Our target is a DUF7079 family protein from Aeromonas.

Target sequence: MADQVTTKDLYEALSDIFIDNEVDYAHIASIARHFPLVHVEWVLFEWVAPICCTNGCSPVPPVWSGFQSELLWHDIQALLAKQKNAGLVMRFLFHLRGRCLRRVYADEWRTLSALLALE

Starting nanobody, numbered sequentially along the chain: QVQLVESGGGLVQAGGSLRLSCAASGNISDFNAMGWYRQTPGSQRELVATILNYLYYDAGNTNYVDSVKGRFTISGDNAKNTVYLQMSSLKPEDTAVYYCNLFQTIDGYTSYEQYWGQGTQVTVSS

Backbone model:
């Protein structure tokens, strides 16, 4: 029987942290609990937050039809390609950004990880 | 298809040391996380230690549950696809079955696989 939770589900769920609306952490946790905690943390701060919080946090076109997951996925693919091809300087910059994002979103991570711990 | 084989468990007195090994077999192209979990009867599995292997960091990023920090060390040997858990200053509360876990994304990060070993018993007597 096919697994109902996918990696794309994780990316989309974590992106909800960065929307202007109320954040449904219980829903995010219901998806994220299927993955190792360390993977969830990495994805949040190294893949999703860089896209959603700086330049792409709300790239909502005027006729947005709910394809946020497809836009997010395309942007993640582009980011992963940059990470794969990164030289030493870019790796250092990615590291600094990751540290910055962990500080900025520490409260959000604490909230999510506390729910994951109740599992 | 990846198989994980744990070894190195056993009985040891409190304050002693053990080294667990987890060898991965079969075809793995890339892994994102390997590590150790432990479980006592009637409890859920607890994360003990992990190594992350994401492309743009040097050497695997390691993480430990607070109760083992400073006592346990996780390390890897990429040539052998093997991860080790060096356990020192063992305490009776470290008694558990220790399981190796491997997590990897596949199909261009659109899917994932997770594998568990059979477990190795660690018993720490007082």
């Amino acid at each position: 029987m096919a697994d109902q939770v996918t990696t794309k589900d994780l990316y989309e769920a974590l992106s909800d942290i960065f929307i202007d609306n109320e954040v449904d952490y219980a829903h995010i946790a219901s998806i994220a609990r299927h993955f190792p905690l360390v993977h969830v943390e990495w994805v949040l701060f190294e893949w999703v937050a860089p896209i959603c919080c700086t330049n792409g946090c709300s790239p909502v076109p005027p006729v947005w039809s709910g394809f946020q997951s497809e836009l997010l996925w395309h942007d993640i693919q582009a980011l992963l390609a940059k990470q794969k091809n990164a030289g030493l300087v870019m790796r250092f910059l990615f590291h600094l950004r990751g540290r910055c994002l962990r500080r900025v979103y520490a409260d959000e991570w604490r909230t999510l990880s506390a729910l994951l711990a109740l599992e | 298809q990846v198989q994980l084989v744990e070894s190195g468990g056993g009985l040891v007195q409190a304050g002693g040391s053990l080294r667990l090994s987890c060898a991965a077999s079969g075809n793995i192209s890339d892994f994102n996380a390997m590590g150790w979990y432990r479980q006592t009867p009637g409890s859920q599995r607890e994360l003990v230690a992990t190594i992350l292997n994401y492309l743009y960091y040097d050497a695997g990023n390691t993480n430990y549950v607070d109760s083992v920090k400073g006592r346990f060390t996780i390390s890897g040997d990429n040539a052998k696809n093997t991860v080790y858990l060096q356990m020192s200053s063992l305490k009776p509360e470290d008694t558990a079955v220790y399981y190796c876990n491997l997590f990897q994304t596949i199909d261009g990060y659109t899917s994932y696989e997770q594998y568990w070993g059979q477990g190795t018993q660690v018993t720490v007597s007082s």

Every structure and binding effect here came from computation, and none was measured.

## Design 1: F103N

We begin in the binder's CDR3 with F103N, which made predicted affinity fall steeply. Phe103 had rested against the target's Phe35, Pro36 and His39, and with asparagine the binder had no reliable pose. A small polar amide is probably a poor partner for that cluster of rings. The starting sequence remained the working design.

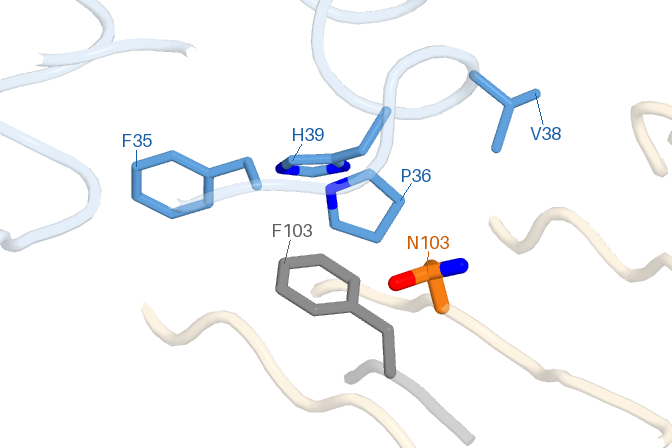
F103N beside the target's Phe35, Pro36, Val38 and His39, with the old side chain gray, the new one orange and target residues blue. These views use one predicted model apiece and draw its polar contacts as dashes; the description keeps to bonds found in a majority of the models.

## Design 2: F103I

With F103I, the modelled interaction got much weaker. Isoleucine is hydrophobic, as phenylalanine is, yet the complex could not be placed with confidence. So grease alone seemed insufficient for the target's Phe35, Pro36 and His39, and Phe103 stayed.

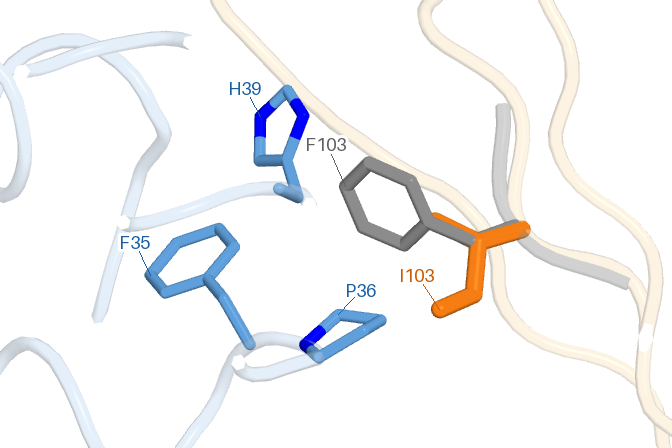
F103I laid onto the earlier pose, with the target's Phe35, Pro36 and His39.

## Design 3: F103L

F103L brought a large fall in predicted affinity. Leucine branches farther from the backbone than isoleucine and is a closer match to phenylalanine, but it too left the pose uncertain. What it lacked was presumably the ring's broad, flat face. The swap was dropped.

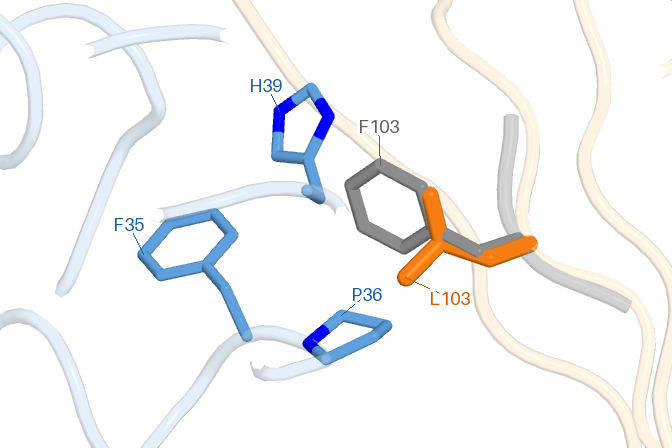
F103L overlaid on the earlier pose, next to the target's Phe35, Pro36 and His39.

## Design 4: L52I

Now to CDR2, where L52I left predicted affinity about level. Isoleucine lay against the target's Val38 and Trp42 just as leucine had, although the binder's Tyr54 lost touch with the target's Trp47. This hydrophobic patch apparently accepted either shape. With nothing gained, the working design kept Leu52.

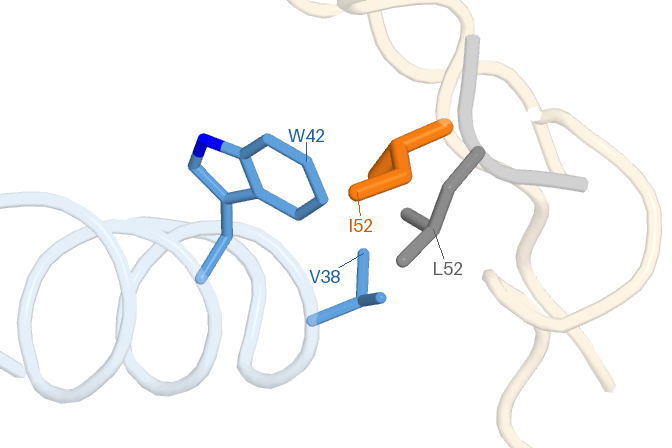
L52I with the target's Val38 and Trp42.

## Design 5: Y112L

The modelled interaction got weaker with Y112L, in CDR3. Tyr112 had leaned on the target's Thr7 and Phe35, whereas the leucine version gave no dependable pose. A smaller, nonaromatic side chain may have covered that surface less well. Tyr112 was retained.

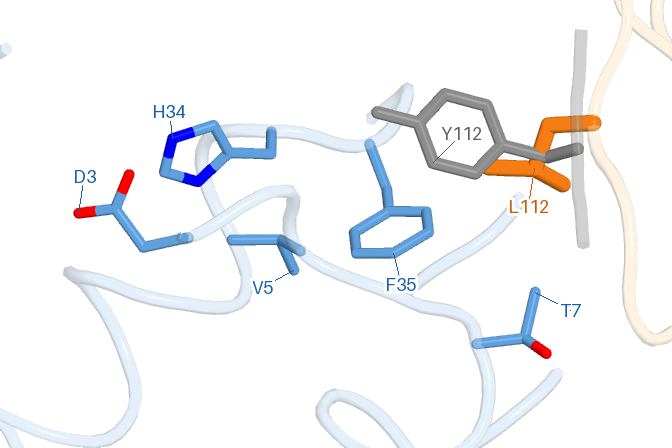
Y112L near the target's Asp3, Val5, Thr7, His34 and Phe35.

## Design 6: A33R

A33R, in CDR1, sent predicted affinity sharply down. Ala33 had only grazed the target's Val38, and with arginine no convincing complex emerged. A light contact need not mean spare room: a long, charged side chain probably did not fit beside that hydrophobic valine. Alanine stayed.

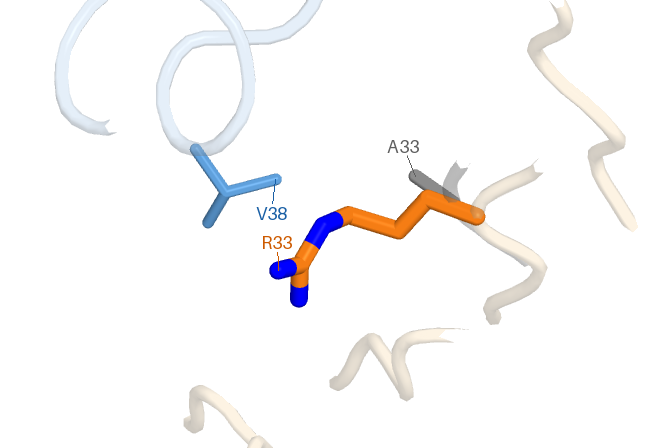
A33R placed on the earlier pose, beside the target's Val38.

## Design 7: F103Q

Back in CDR3, F103Q made the modelled interaction far weaker. Glutamine reaches farther than asparagine, but the pose was again unresolved. Polar and aliphatic replacements had now fared alike, suggesting that the target's Phe35, Pro36 and His39 favored the aromatic ring itself. The working design held on to it.

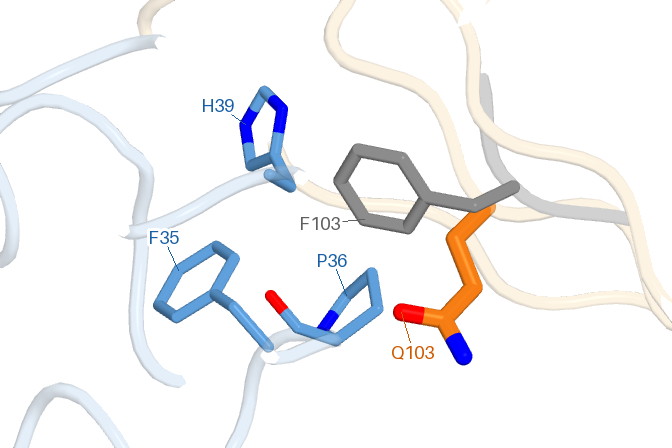
F103Q with the target's Phe35, Pro36 and His39.

## Design 8: G108S

Predicted affinity hardly moved with G108S. At this CDR3 position, glycine and serine both just brushed the target's Trp73. The loop seemed to tolerate a small side chain, but the hydroxyl found no steady partner on the target. The swap was not carried forward.

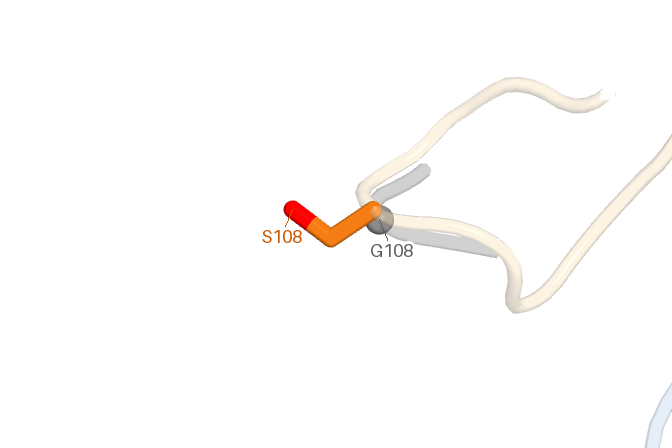
G108S, with no target residue near enough to be drawn.

## Design 9: F31L

With F31L, in CDR1, predicted affinity rose. Phe31 had made no lasting contact with the target, while leucine settled against its Trp47. Elsewhere, the binder's Asp30 formed a salt bridge with the target's Lys84, and the binder's Leu55 picked up the target's Trp42 and Gln83.

There were losses too: the binder's Tyr54 and Tyr109 left Trp47, and its Thr50 left the target's Val38. Perhaps the smaller hydrophobic side chain fitted where the ring could not, letting the loops resettle. This became the working design.

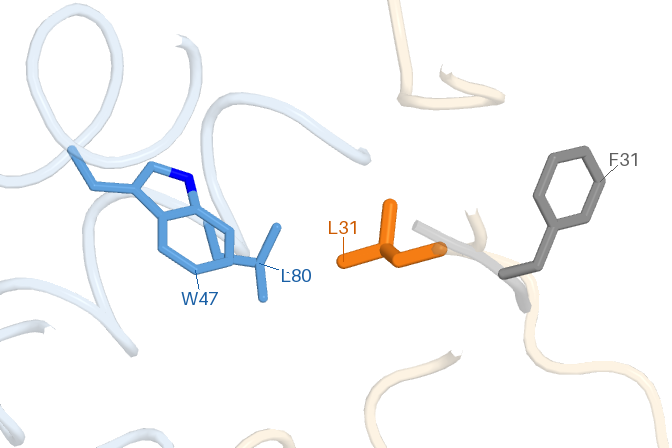
F31L with the target's Trp47 and Leu80, the old binder laid onto the new pose.

## Design 10: L31P

L31P weakened the modelled interaction. Proline still met the target's Trp47, and the binder's Tyr109 regained that contact. But the Asp30 salt bridge disappeared, and the binder's Tyr54 and Leu55 stopped packing against the target's His39 and Trp42, respectively. Proline restricts the backbone, so it may have kept a local contact at the expense of the loop's wider fit. Leu31 remained.

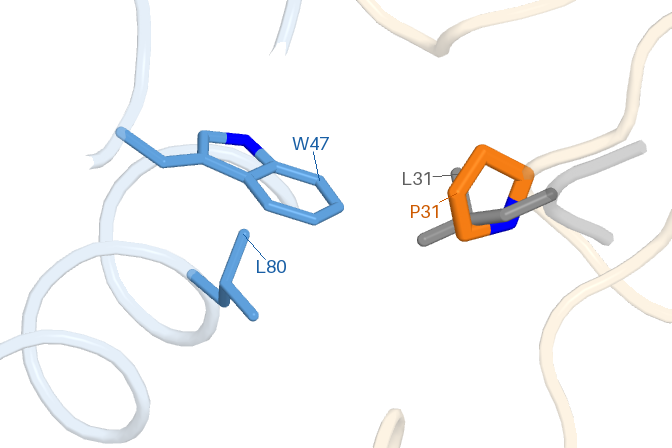
L31P beside the target's Trp47 and Leu80.

## Design 11: L55K

The modelled interaction got stronger with L55K, in CDR2. Leu55 had nestled against the target's Trp42, Leu80, Gln83 and Lys84, yet lysine held no steady contact at all. The Asp30 salt bridge also went, as did the hydrogen bond and packing between the binder's Tyr54 and the target's His39.

So where did the gain come from? The binder's Leu31 now reached the target's His39 and Trp42, and its Ala33 pressed against the target's Pro36. Lysine may have preferred solvent and allowed CDR1 to sit closer, though the contacts alone do not settle that. The swap joined F31L in the working design.

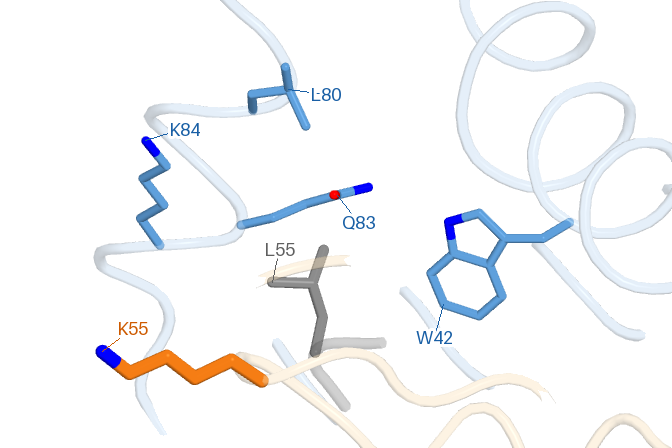
L55K with the target's Trp42, Leu80, Gln83 and Lys84.

## Design 12: I51L

I51L made little difference to predicted affinity. Ile51, in CDR2, had only skimmed the target's Val38, and leucine had no consistent contact. A hydrogen bond appeared between the binder's Tyr112 and the target's Gln4, without evident benefit. The working design was unchanged.

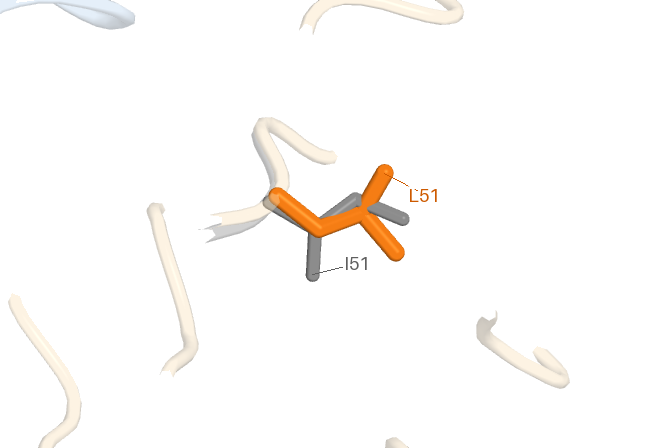
I51L, with no target residue close enough to show.

## Design 13: Q114Y

Q114Y, in CDR3, raised predicted affinity. Glutamine had not engaged the target steadily, but tyrosine hydrogen-bonded to the backbone of the target's His34 and packed against its Pro36. A ring suits proline's flat surface and a hydroxyl suits exposed backbone, so that combination plausibly helped.

Farther away, the binder's framework residue Asn61 gained a hydrogen bond to the target's Arg102, and the binder's Tyr109 reached the target's Lys84. The working design now carried F31L, L55K and Q114Y.

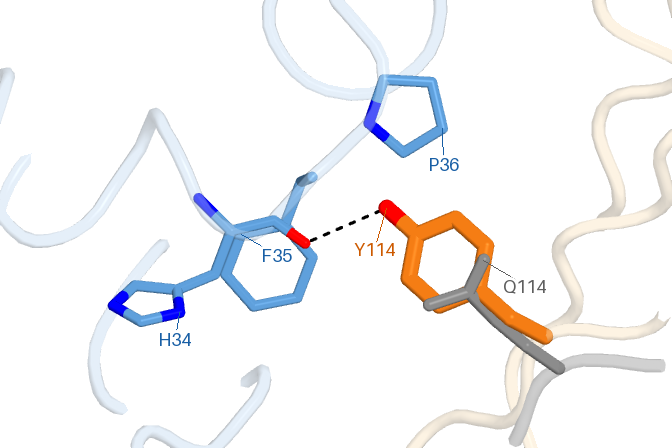
Q114Y alongside the target's His34, Phe35 and Pro36.

## Design 14: I51K

With I51K, the modelled interaction was essentially unchanged. Lysine, like isoleucine, made only glancing contact with the target's Val38. Since both leucine and a charged residue were tolerated, this side chain probably contributed little to the interface. Ile51 was kept.

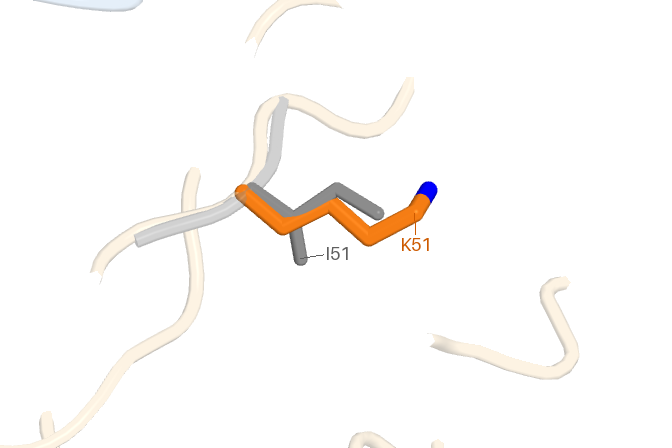
I51K, with no target residue within drawing range.

## Design 15: T105S

Predicted affinity fell a long way with T105S, in CDR3. Thr105 had only lightly touched the target's Thr7 and His39, yet removing its methyl group left no trustworthy pose. Those faint contacts do not explain so large an effect. Threonine's branching may have helped hold the loop in shape, and it stayed in the working design.

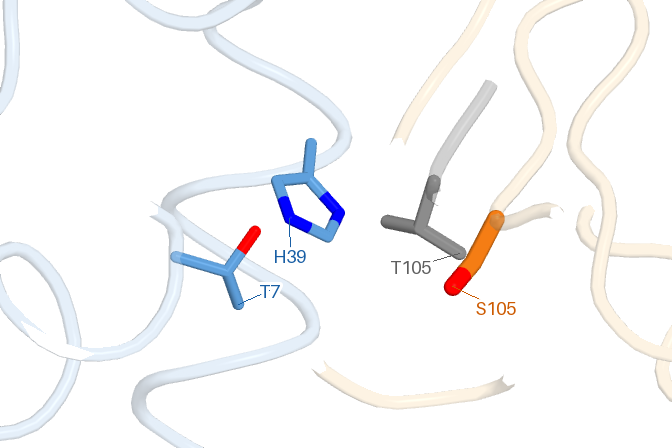
T105S near the target's Thr7 and His39.

## Design 16: S111Q

S111Q left the modelled interaction about as strong as before. Serine and glutamine at this CDR3 position both hydrogen-bonded to the target's Thr7 through the binder's backbone, which likely explains why the side chain mattered so little. The swap was not adopted.

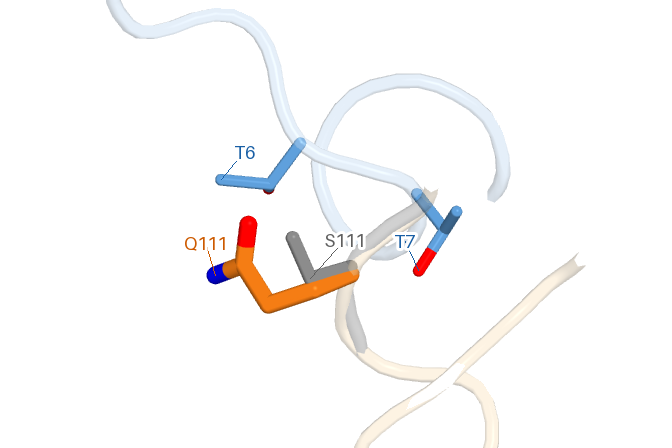
S111Q with the target's Thr6 and Thr7.

## What the predictions favor

The best overall was design 13, combining F31L, L55K and Q114Y. It had a confidently modelled interface and a far higher predicted affinity than the starting nanobody.

Final sequence: QVQLVESGGGLVQAGGSLRLSCAASGNISDLNAMGWYRQTPGSQRELVATILNYKYYDAGNTNYVDSVKGRFTISGDNAKNTVYLQMSSLKPEDTAVYYCNLFQTIDGYTSYEYYWGQGTQVTVSS

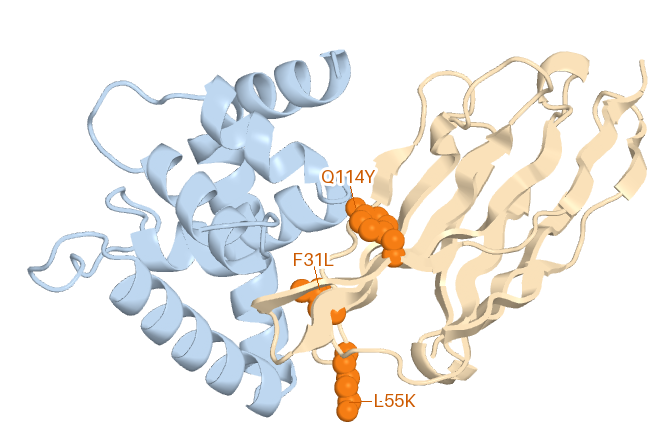
The whole final complex, with the target pale blue, the binder pale orange and the side chains that differ from the start as orange spheres.

So what does this target want? The predictions favor aromatic CDR3 side chains around its Phe35 and Pro36: phenylalanine at 103, tyrosine at 112, and a tyrosine at 114 that also bonds to the His34 backbone. They favor keeping the backbone of binder residues 109 to 111 placed to hydrogen-bond with the target's Thr7.

Against the target's Val38, His39, Trp42 and Trp47, they favor medium-sized hydrophobic residues, with leucine at 31 and leucine or isoleucine at 52. The binder's Tyr54, Tyr56 and Tyr57 covered the adjoining surface around the target's Trp42, Gln83 and Arg91, though they were never swapped. Position 55 did better with lysine than leucine, despite giving up its own contacts, while 51, 108 and 111 tolerated the changes tried.

The things to avoid, on these predictions, are losing the ring at 103 or 112, putting proline at 31, crowding position 33 with arginine, and trimming Thr105 to serine.